# Side-chain replacements in a minibinder against an archaeal histone

Target, an archaeal histone: MIMIKMSELPIAPVTRLIRNAGAERVSDDASQELIRLLEEEAEKIAGKAINLARHAKRKTVTREDIEEATK

Starting binder, 91 residues: HMSLEEIDRKYSNKLENLAKQPMPPELGNQLGKKLAELADLIAQIKKGPSDDLRAQKEKVIAEIREILKKLFPEAAKIMAAMEADRAMALQ

This is the structural model for those sequences.
């Protein structure tokens, strides 16, 4: 199922990033909350970047839109 | 014209490459301490939920979010670019 694959792909490398940062001895519950927080931040940035592209009448979000959305 | 699967593979590869880079040890230590605090609060809420405990949890989450912005700014941007590409592909 496409939705299951999309959910799993971002989680695996994000989990590795978190554990490499020193979170190896943290409960799975806390680790899942951390992943959720990172996804929430990414969703906020994406929403702003999409709005920037729409205002410019573009169908493509650019790297510059992402950078502007993080300010 | 990328499929959702192609988008996910592209950005998963970018995140995996990022994960190979060394991390600042001070920020990693701060993150580990806050995650331990979060784990303790989660356990306490399971035993007896309260508005006070939930407020403490939200404060710790906010502190973790600030650490993540410093530790993983590129990860958040990569994930955001993925979400934006997925949203545009669905239109």
């Amino acid at each position: 199922m496409i939705m299951i694959k999309m959910s799993e792909l971002p989680i695996a490398p994000v989990t590795r990033l978190i554990r490499n940062a020193g979170a190896e001895r943290v409960s799975d519950d806390a680790s899942q909350e951390l992943i959720r927080l990172l996804e929430e931040e990414a969703e906020k940035i994406a929403g702003k970047a999409i709005n920037l592209a729409r205002h410019a009448k573009r169908k493509t979000v650019t790297r510059e839109d992402i950078e502007e959305a993080t300010k | 014209h990328m499929s959702l699967e192609e988008i996910d593979r592209k950005y998963s590869n970018k995140l995996e490459n990022l994960a190979k880079q060394p991390m600042p040890p001070e920020l990693g230590n701060q993150l580990g301490k806050k995650l331990a605090e979060l784990a303790d609060l989660i356990a306490q809420i399971k035993k007896g939920p309260s508005d006070d405990l939930r407020a403490q949890k939200e404060k710790v989450i906010a502190e973790i979010r600030e650490i993540l912005k410093k530790l993983f700014p590129e990860a958040a941007k990569i994930m955001a670019a993925m979400e934006a590409d997925r949203a545009m592909a669905l239109q």

The site was mostly helical. Binder helix 1 lay over target P13 and L17, helices 2 and 3 covered the stretch around target L34 and L37, and helix 4 reached target A42, I50 and I66. Charged target residues, including R16, D29, E40 and E67, accompanied these nonpolar patches.

All structures and binding changes here came from computational prediction, with nothing measured in the lab. Each step made replacements in the running best binder and was compared with it.

## 1. E5->W and A84->Y

The predicted outcome for target engagement was a loss. Binder A84 had rested against target I50 and V61, while E5 had no steady partner. The variant could not be placed confidently. Tyrosine may have crowded helix 4, but the two effects were not separated.

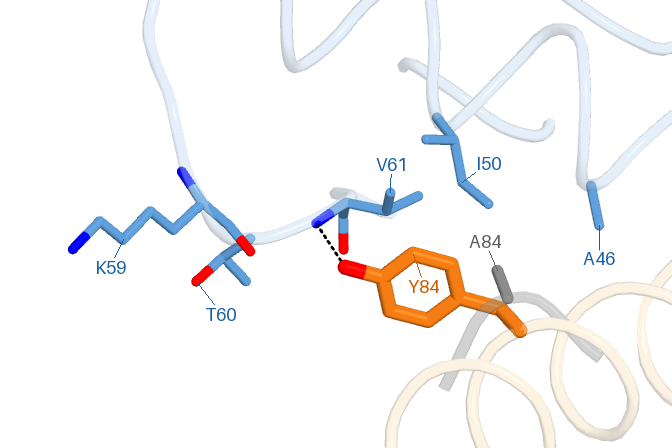
A84->Y, with the old side chain gray, the new one orange, and target residues including I50 and V61 blue. The close-ups each come from a single predicted structure, whose polar contacts are dashed; the discussion ignores those that don't recur across predictions.

## 2. L15->Y

The prediction for L15->Y: probably a worse binder. The leucine, in helix 1, had touched target P13, and tyrosine left no reliable binding arrangement. An aromatic ring may be too bulky there.

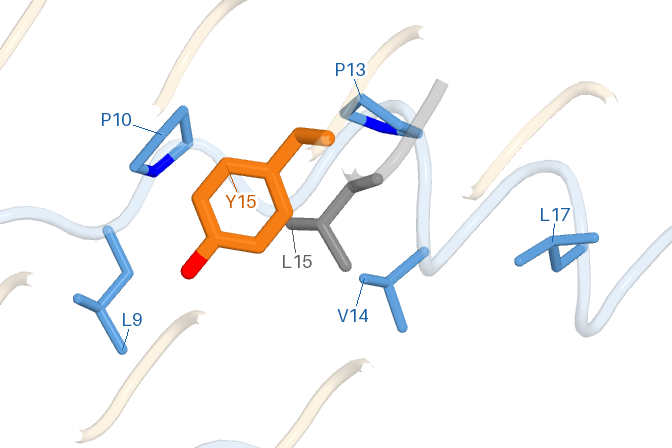
L15->Y near target P10, P13 and V14.

## 3. R65->M and A80->V

This binder was expected to bind less avidly than the running best. Binder R65 had formed a salt bridge with target E40, and A80 had nestled among target A42, I45 and A46. The new complex was uncertain, so lost charge, added bulk or both could be responsible.

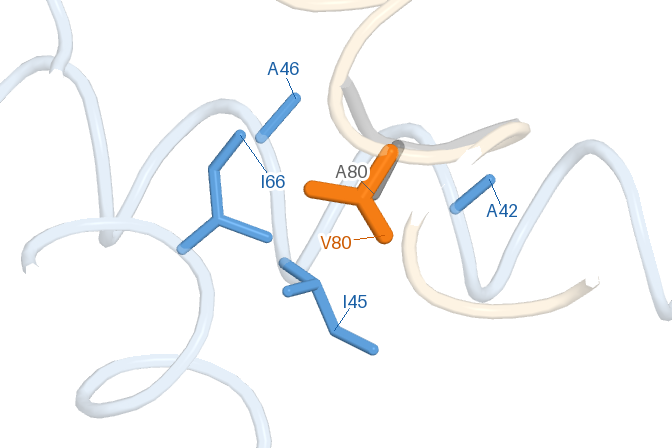
A80->V among target A42, I45 and A46.

## 4. K77->S

What K77->S did to predicted binding was weaken it. In helix 4, the lysine had lain along target I66, E67 and T70 and paired with the E67 carboxylate. The variant had no dependable placement, plausibly because serine offers neither the reach nor the charge.

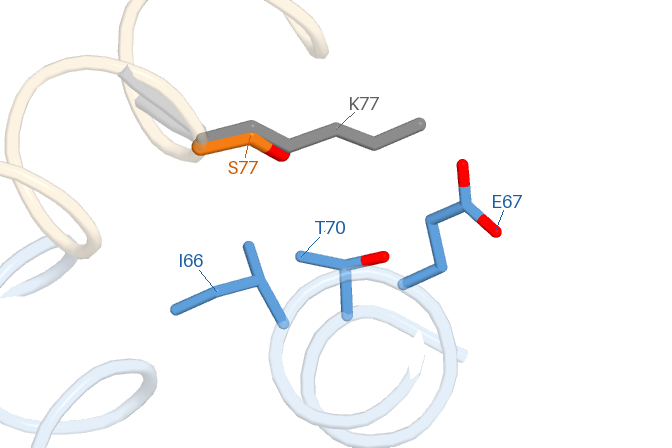
K77->S beside target I66, E67 and T70.

## 5. G28->S and A39->G

This pair of helix 2 changes helped modelled binding. Binder G28 had only grazed target A21, whereas serine sat against it and hydrogen-bonded to its backbone. Position 39 stayed in marginal contact with target S27 and A30. Elsewhere, binder L35 gained target A30, and binder E83 came near the like-charged target E43.

The hydrogen bond is an attractive explanation, since glycine has no side chain to make one, but neither replacement was tested alone. Both were carried forward.

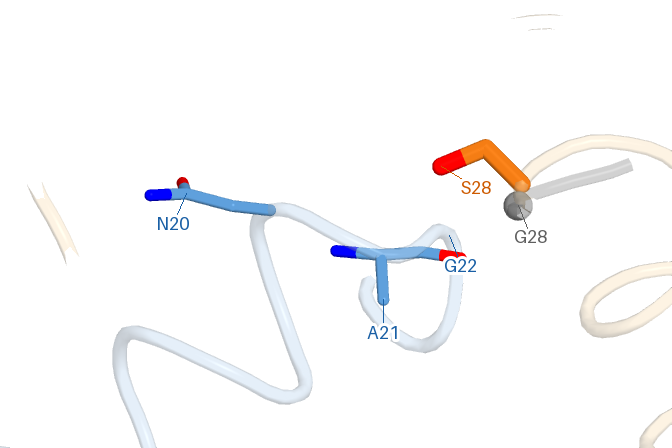
G28->S beside target N20, A21 and G22.

## 6. L68->F and A81->I

For engagement of the target, the computed outcome was a loss. Binder F68 kept leucine's partners, target L34 and L38, while I81 added target R63 to the existing I66 contact. However, binder L31, L35 and K77 lost their hold on target L34, A23 and I66, respectively. Extra bulk at either position may have shifted the surrounding fit.

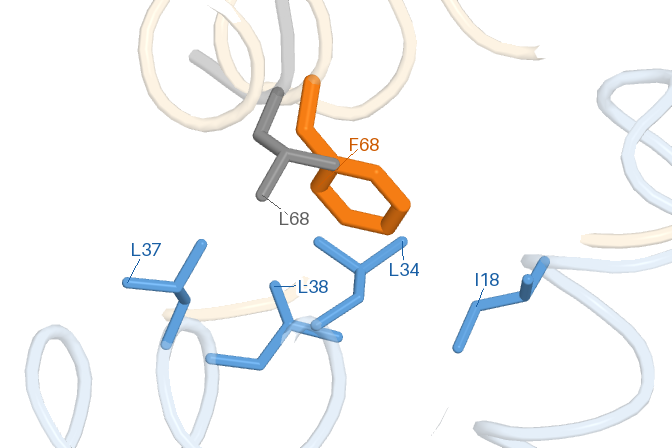
L68->F near target L34, L37 and L38.

## 7. F72->A

With F72->A, the binder was predicted to hold the target less tightly than the running best. This loop phenylalanine had spanned target L17, A21 and L38, and alanine made no lasting contact. Binder L35 also lost target A23, and M88 lost target V61. The ring seems to fill a hydrophobic space that a methyl group cannot.

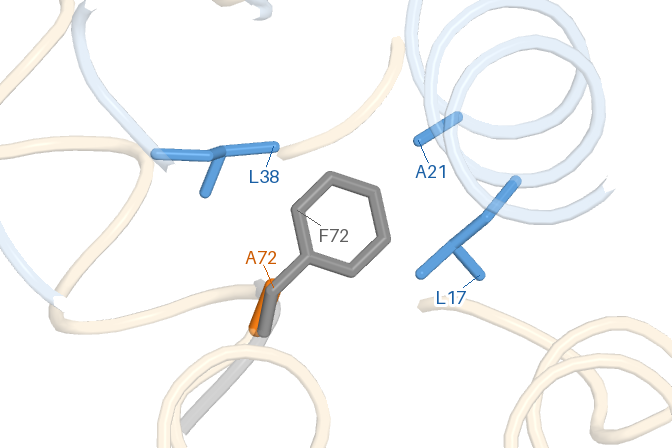
F72->A with target L17, A21 and L38.

## 8. A80->I and E83->A

Together these replacements weakened computed binding. Binder A80 had faced target A42, I45 and A46, and E83 had touched target E43 and A46. No trustworthy complex emerged. Removing an acid near another acid should ease repulsion, so crowding at position 80 is the likelier suspect. That fits step 3, although neither step isolated it.

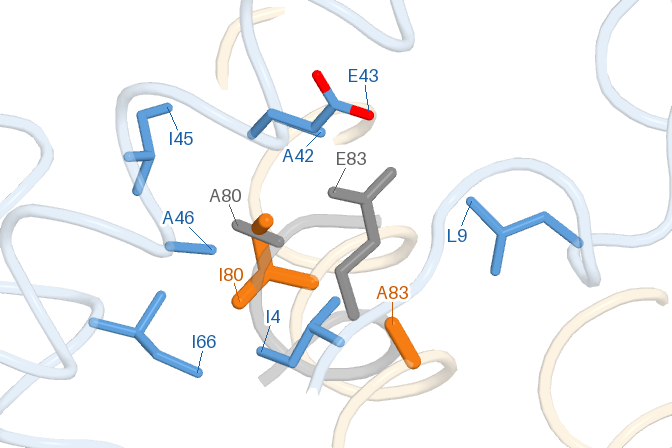
A80->I and E83->A near target A42, E43, I45 and A46.

## 9. A84->R

The A84->R change hurt predicted binding. Alanine's fit against target I50 and V61 gave way to an uncertain placement of the binder. This time position 84 changed alone, supporting the idea from step 1 that this nonpolar spot has little room for a large side chain.

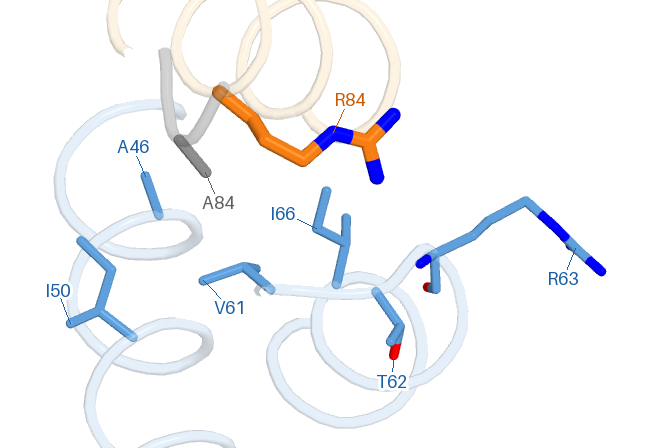
A84->R near target I50, V61 and I66.

## 10. M23->G

The modelled outcome for engagement was essentially no change. The loop methionine had touched target L17, and glycine had no consistent partner. Other binder residues, including F72, also covered L17, perhaps making this contact dispensable. The running best kept M23.

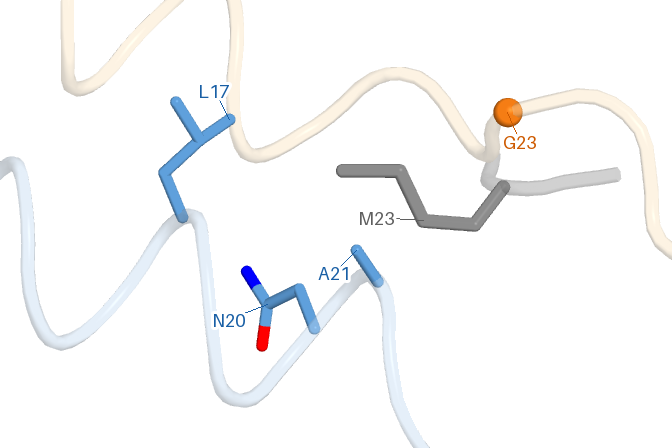
M23->G beside target L17, N20 and A21.

## 11. K77->G and A84->W

The forecast for this pair: probably a far worse binder. Glycine removed the side chain that paired with target E67, and tryptophan put a large ring system where alanine had met target I50 and V61. The binding geometry became unreliable. Steps 4 and 9 make both replacements suspect, and glycine may also have loosened helix 4.

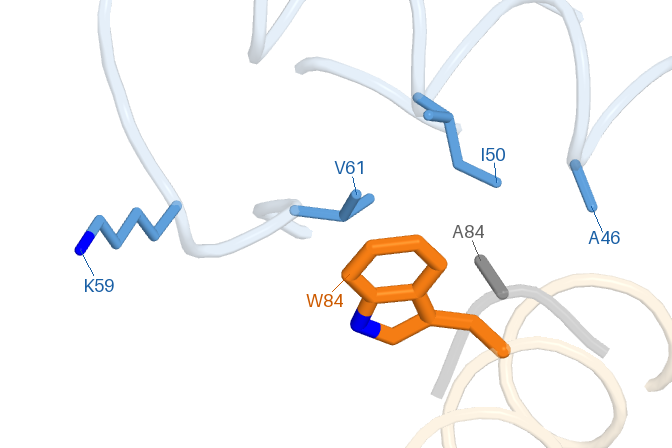
A84->W near target A46, I50 and V61.

## 12. L35->I and R65->K

This variant was expected to bind less avidly than the running best. Binder I35 retained target A23, V26 and L34 but lost A30. K65 preserved the salt bridge to target E40 and added contact with L37.

The changes spread: binder K57 paired with target E33 and I64 reached target L34, while binder L31 and L68 let go of L34, and binder L38 of E33. Even conservative replacements can apparently disturb a shared patch, though the responsible one is unknown.

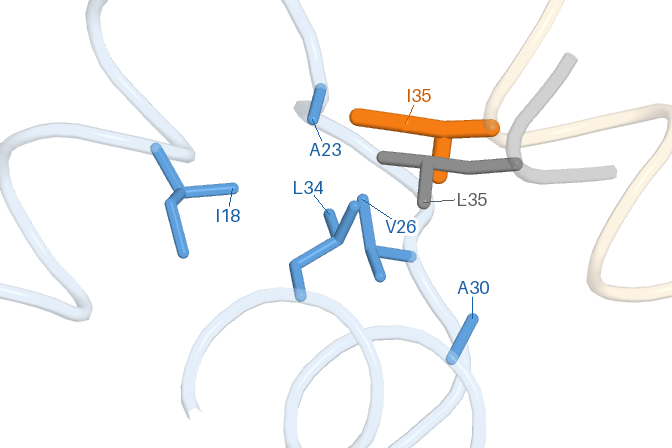
L35->I among target A23, V26, A30 and L34.

## 13. E83->K

What E83->K did to predicted binding was strengthen it greatly. The helix 4 glutamate had lain against target E43 and A46, putting negative charges close together. Lysine instead contacted target E39, A42 and E43 and formed a salt bridge with E39. The reversal probably turned repulsion into attraction along this acidic stretch. K83 was carried forward.

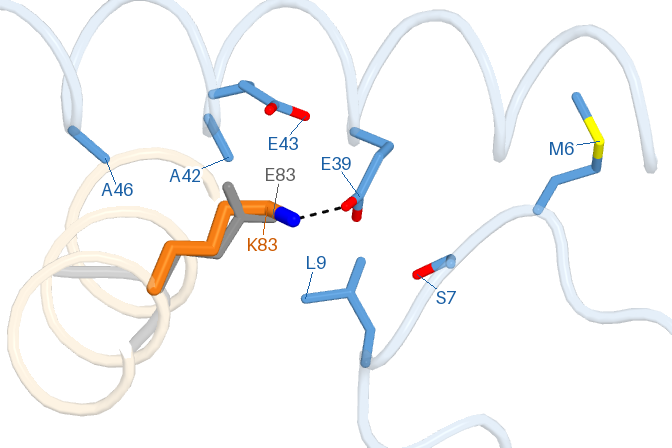
E83->K facing target E39, A42 and E43.

## 14. A19->M

The A19->M change hurt modelled binding severely. In helix 1, alanine had touched target L17 and made a backbone hydrogen bond to target N20. Methionine reached target P13, R16 and L17, but that bond disappeared. Binder L18, L31 and L68 also lost target L17, L34 and L37, respectively. The longer side chain may have wedged the surfaces apart.

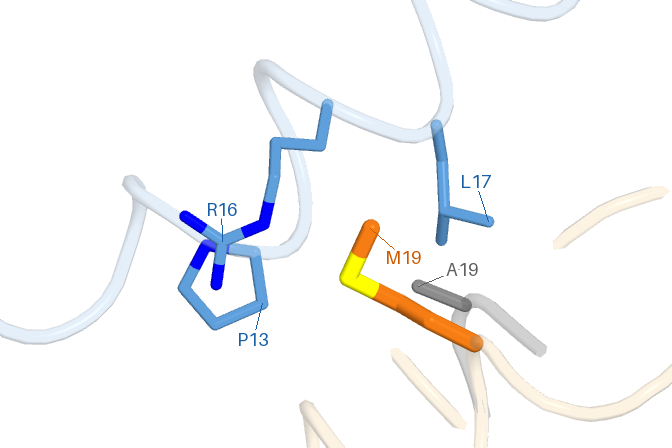
A19->M against target P13, R16 and L17.

## 15. L68->M

The computed outcome of L68->M for engagement was an improvement. In the running best, this helix 3 leucine touched target L34 and L37. Methionine kept both and added target L38 and E41, although binder M23 lost target N20. A flexible, unbranched chain may follow this surface better than leucine or the rigid ring tried in step 6. M68 was carried forward.

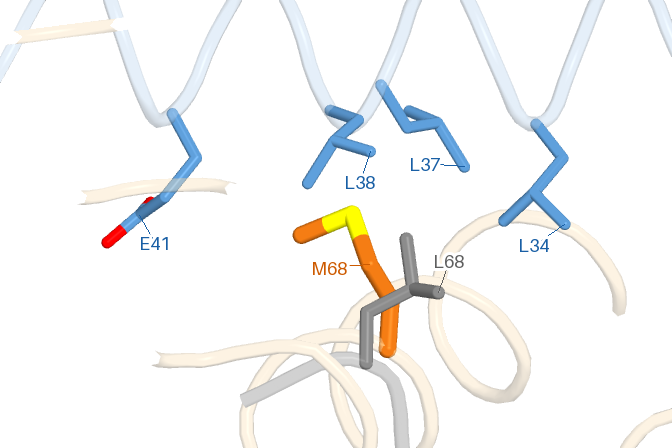
L68->M along target L34, L37, L38 and E41.

## 16. I42->M

The prediction for I42->M: probably a neutral change. Both side chains leaned on target D29 from helix 2. Binder I61 gained target E33, while L35 lost target A30. Exchanging nonpolar groups beside an aspartate apparently offered little, and I42 stayed.

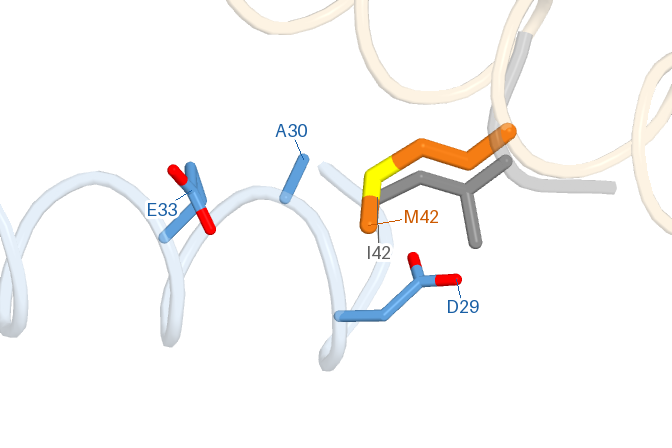
I42->M near target D29, A30 and E33.

## 17. M79->Y

The binder with M79->Y was predicted to bind less avidly than the running best. From helix 4, methionine had contacted target L38, E39 and A42. Tyrosine kept the latter two but traded L38 for target P10, suggesting that the stiff ring could not settle against the leucine as methionine had.

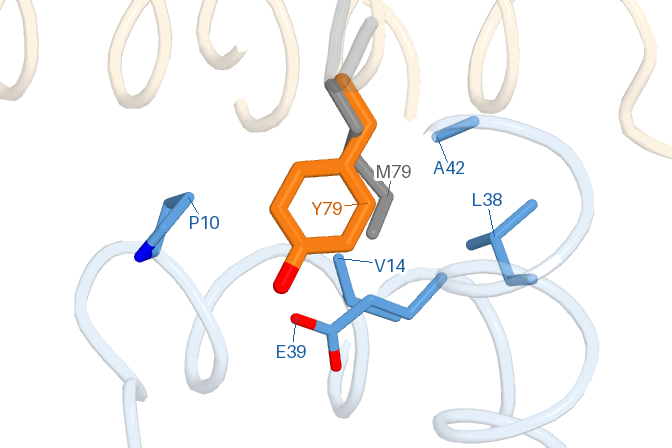
M79->Y among target P10, L38, E39 and A42.

## 18. A19->S and L31->I

These replacements left computed binding about as it was. Binder S19 kept the target L17 contact and the backbone hydrogen bond to N20, and added target R16. I31 met target L34 as leucine had, while binder E16 lost target P13. Unlike methionine, serine seems small enough for position 19. Neither replacement was retained.

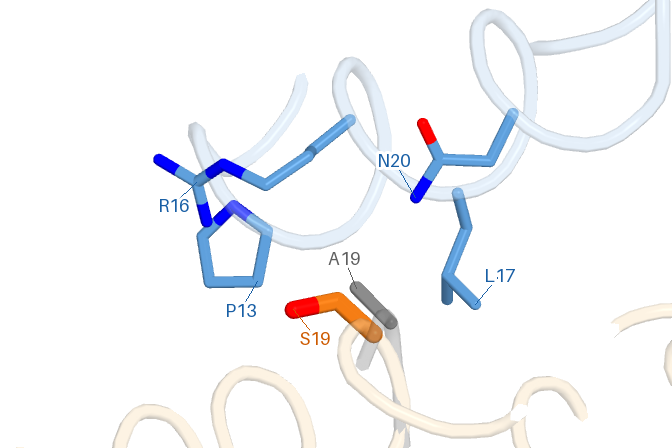
A19->S beside target R16, L17 and N20.

## 19. L15->F

The L15->F change sharply hurt predicted binding. Leucine had touched only target P13, and phenylalanine added P10 and V14. Farther along, however, binder M23 lost target A21, and S28 lost its hydrogen bond to that residue's backbone. Taken with step 2, this suggests that a ring here displaces the binder, at a cost that extra local contact does not repay.

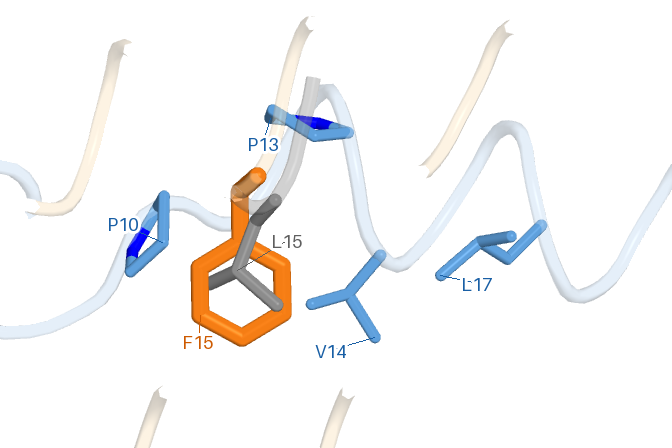
L15->F against target P10, P13 and V14.

## The best design and what this target wants

The overall best came from step 15. It carried G28->S, A39->G, L68->M and E83->K, had a confidently modelled interface, and was predicted to bind far better than the start.

Final binder: HMSLEEIDRKYSNKLENLAKQPMPPELSNQLGKKLAELGDLIAQIKKGPSDDLRAQKEKVIAEIREIMKKLFPEAAKIMAAMKADRAMALQ

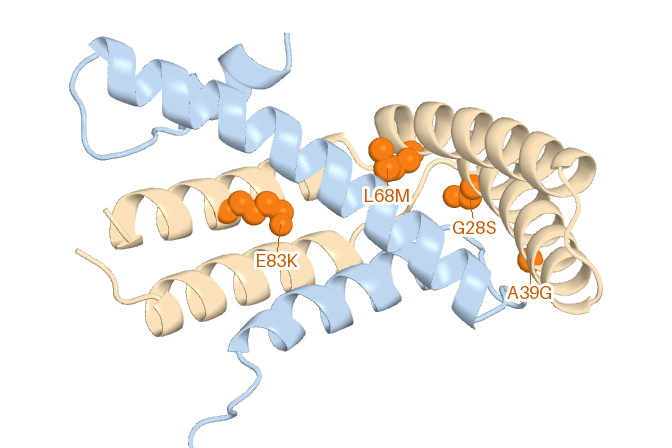
The whole final complex, with the target pale blue, the binder pale orange, and side chains that differ from the start as orange spheres.

The predictions favor a hydrophobic center in which binder L35, M68, F72 and M79 cover the surface around target L17, L34, L37 and L38. Shape appears to matter, with a ring preferred at 72 and flexible methionine at 68 and 79. Positions 23 and 42 tolerated the replacements tried.

Facing the target's acids, they favor positive charge: binder K77 by target E67, and K83 by target E39 and E43. The K83 salt bridge was absent from the final model, so its benefit may come from general charge complementarity. Binder R65 paired with target E40, and S28 hydrogen-bonded to the target A21 backbone, though neither position was varied alone.

Where the surfaces approach closely, the predictions favor modest side chains: leucine at binder position 15, alanine or serine at 19, and alanine at 84 and probably 80. They argue against rings at 15, bulk at 19 or 84, an acid at 83, and trimming away F72 or K77.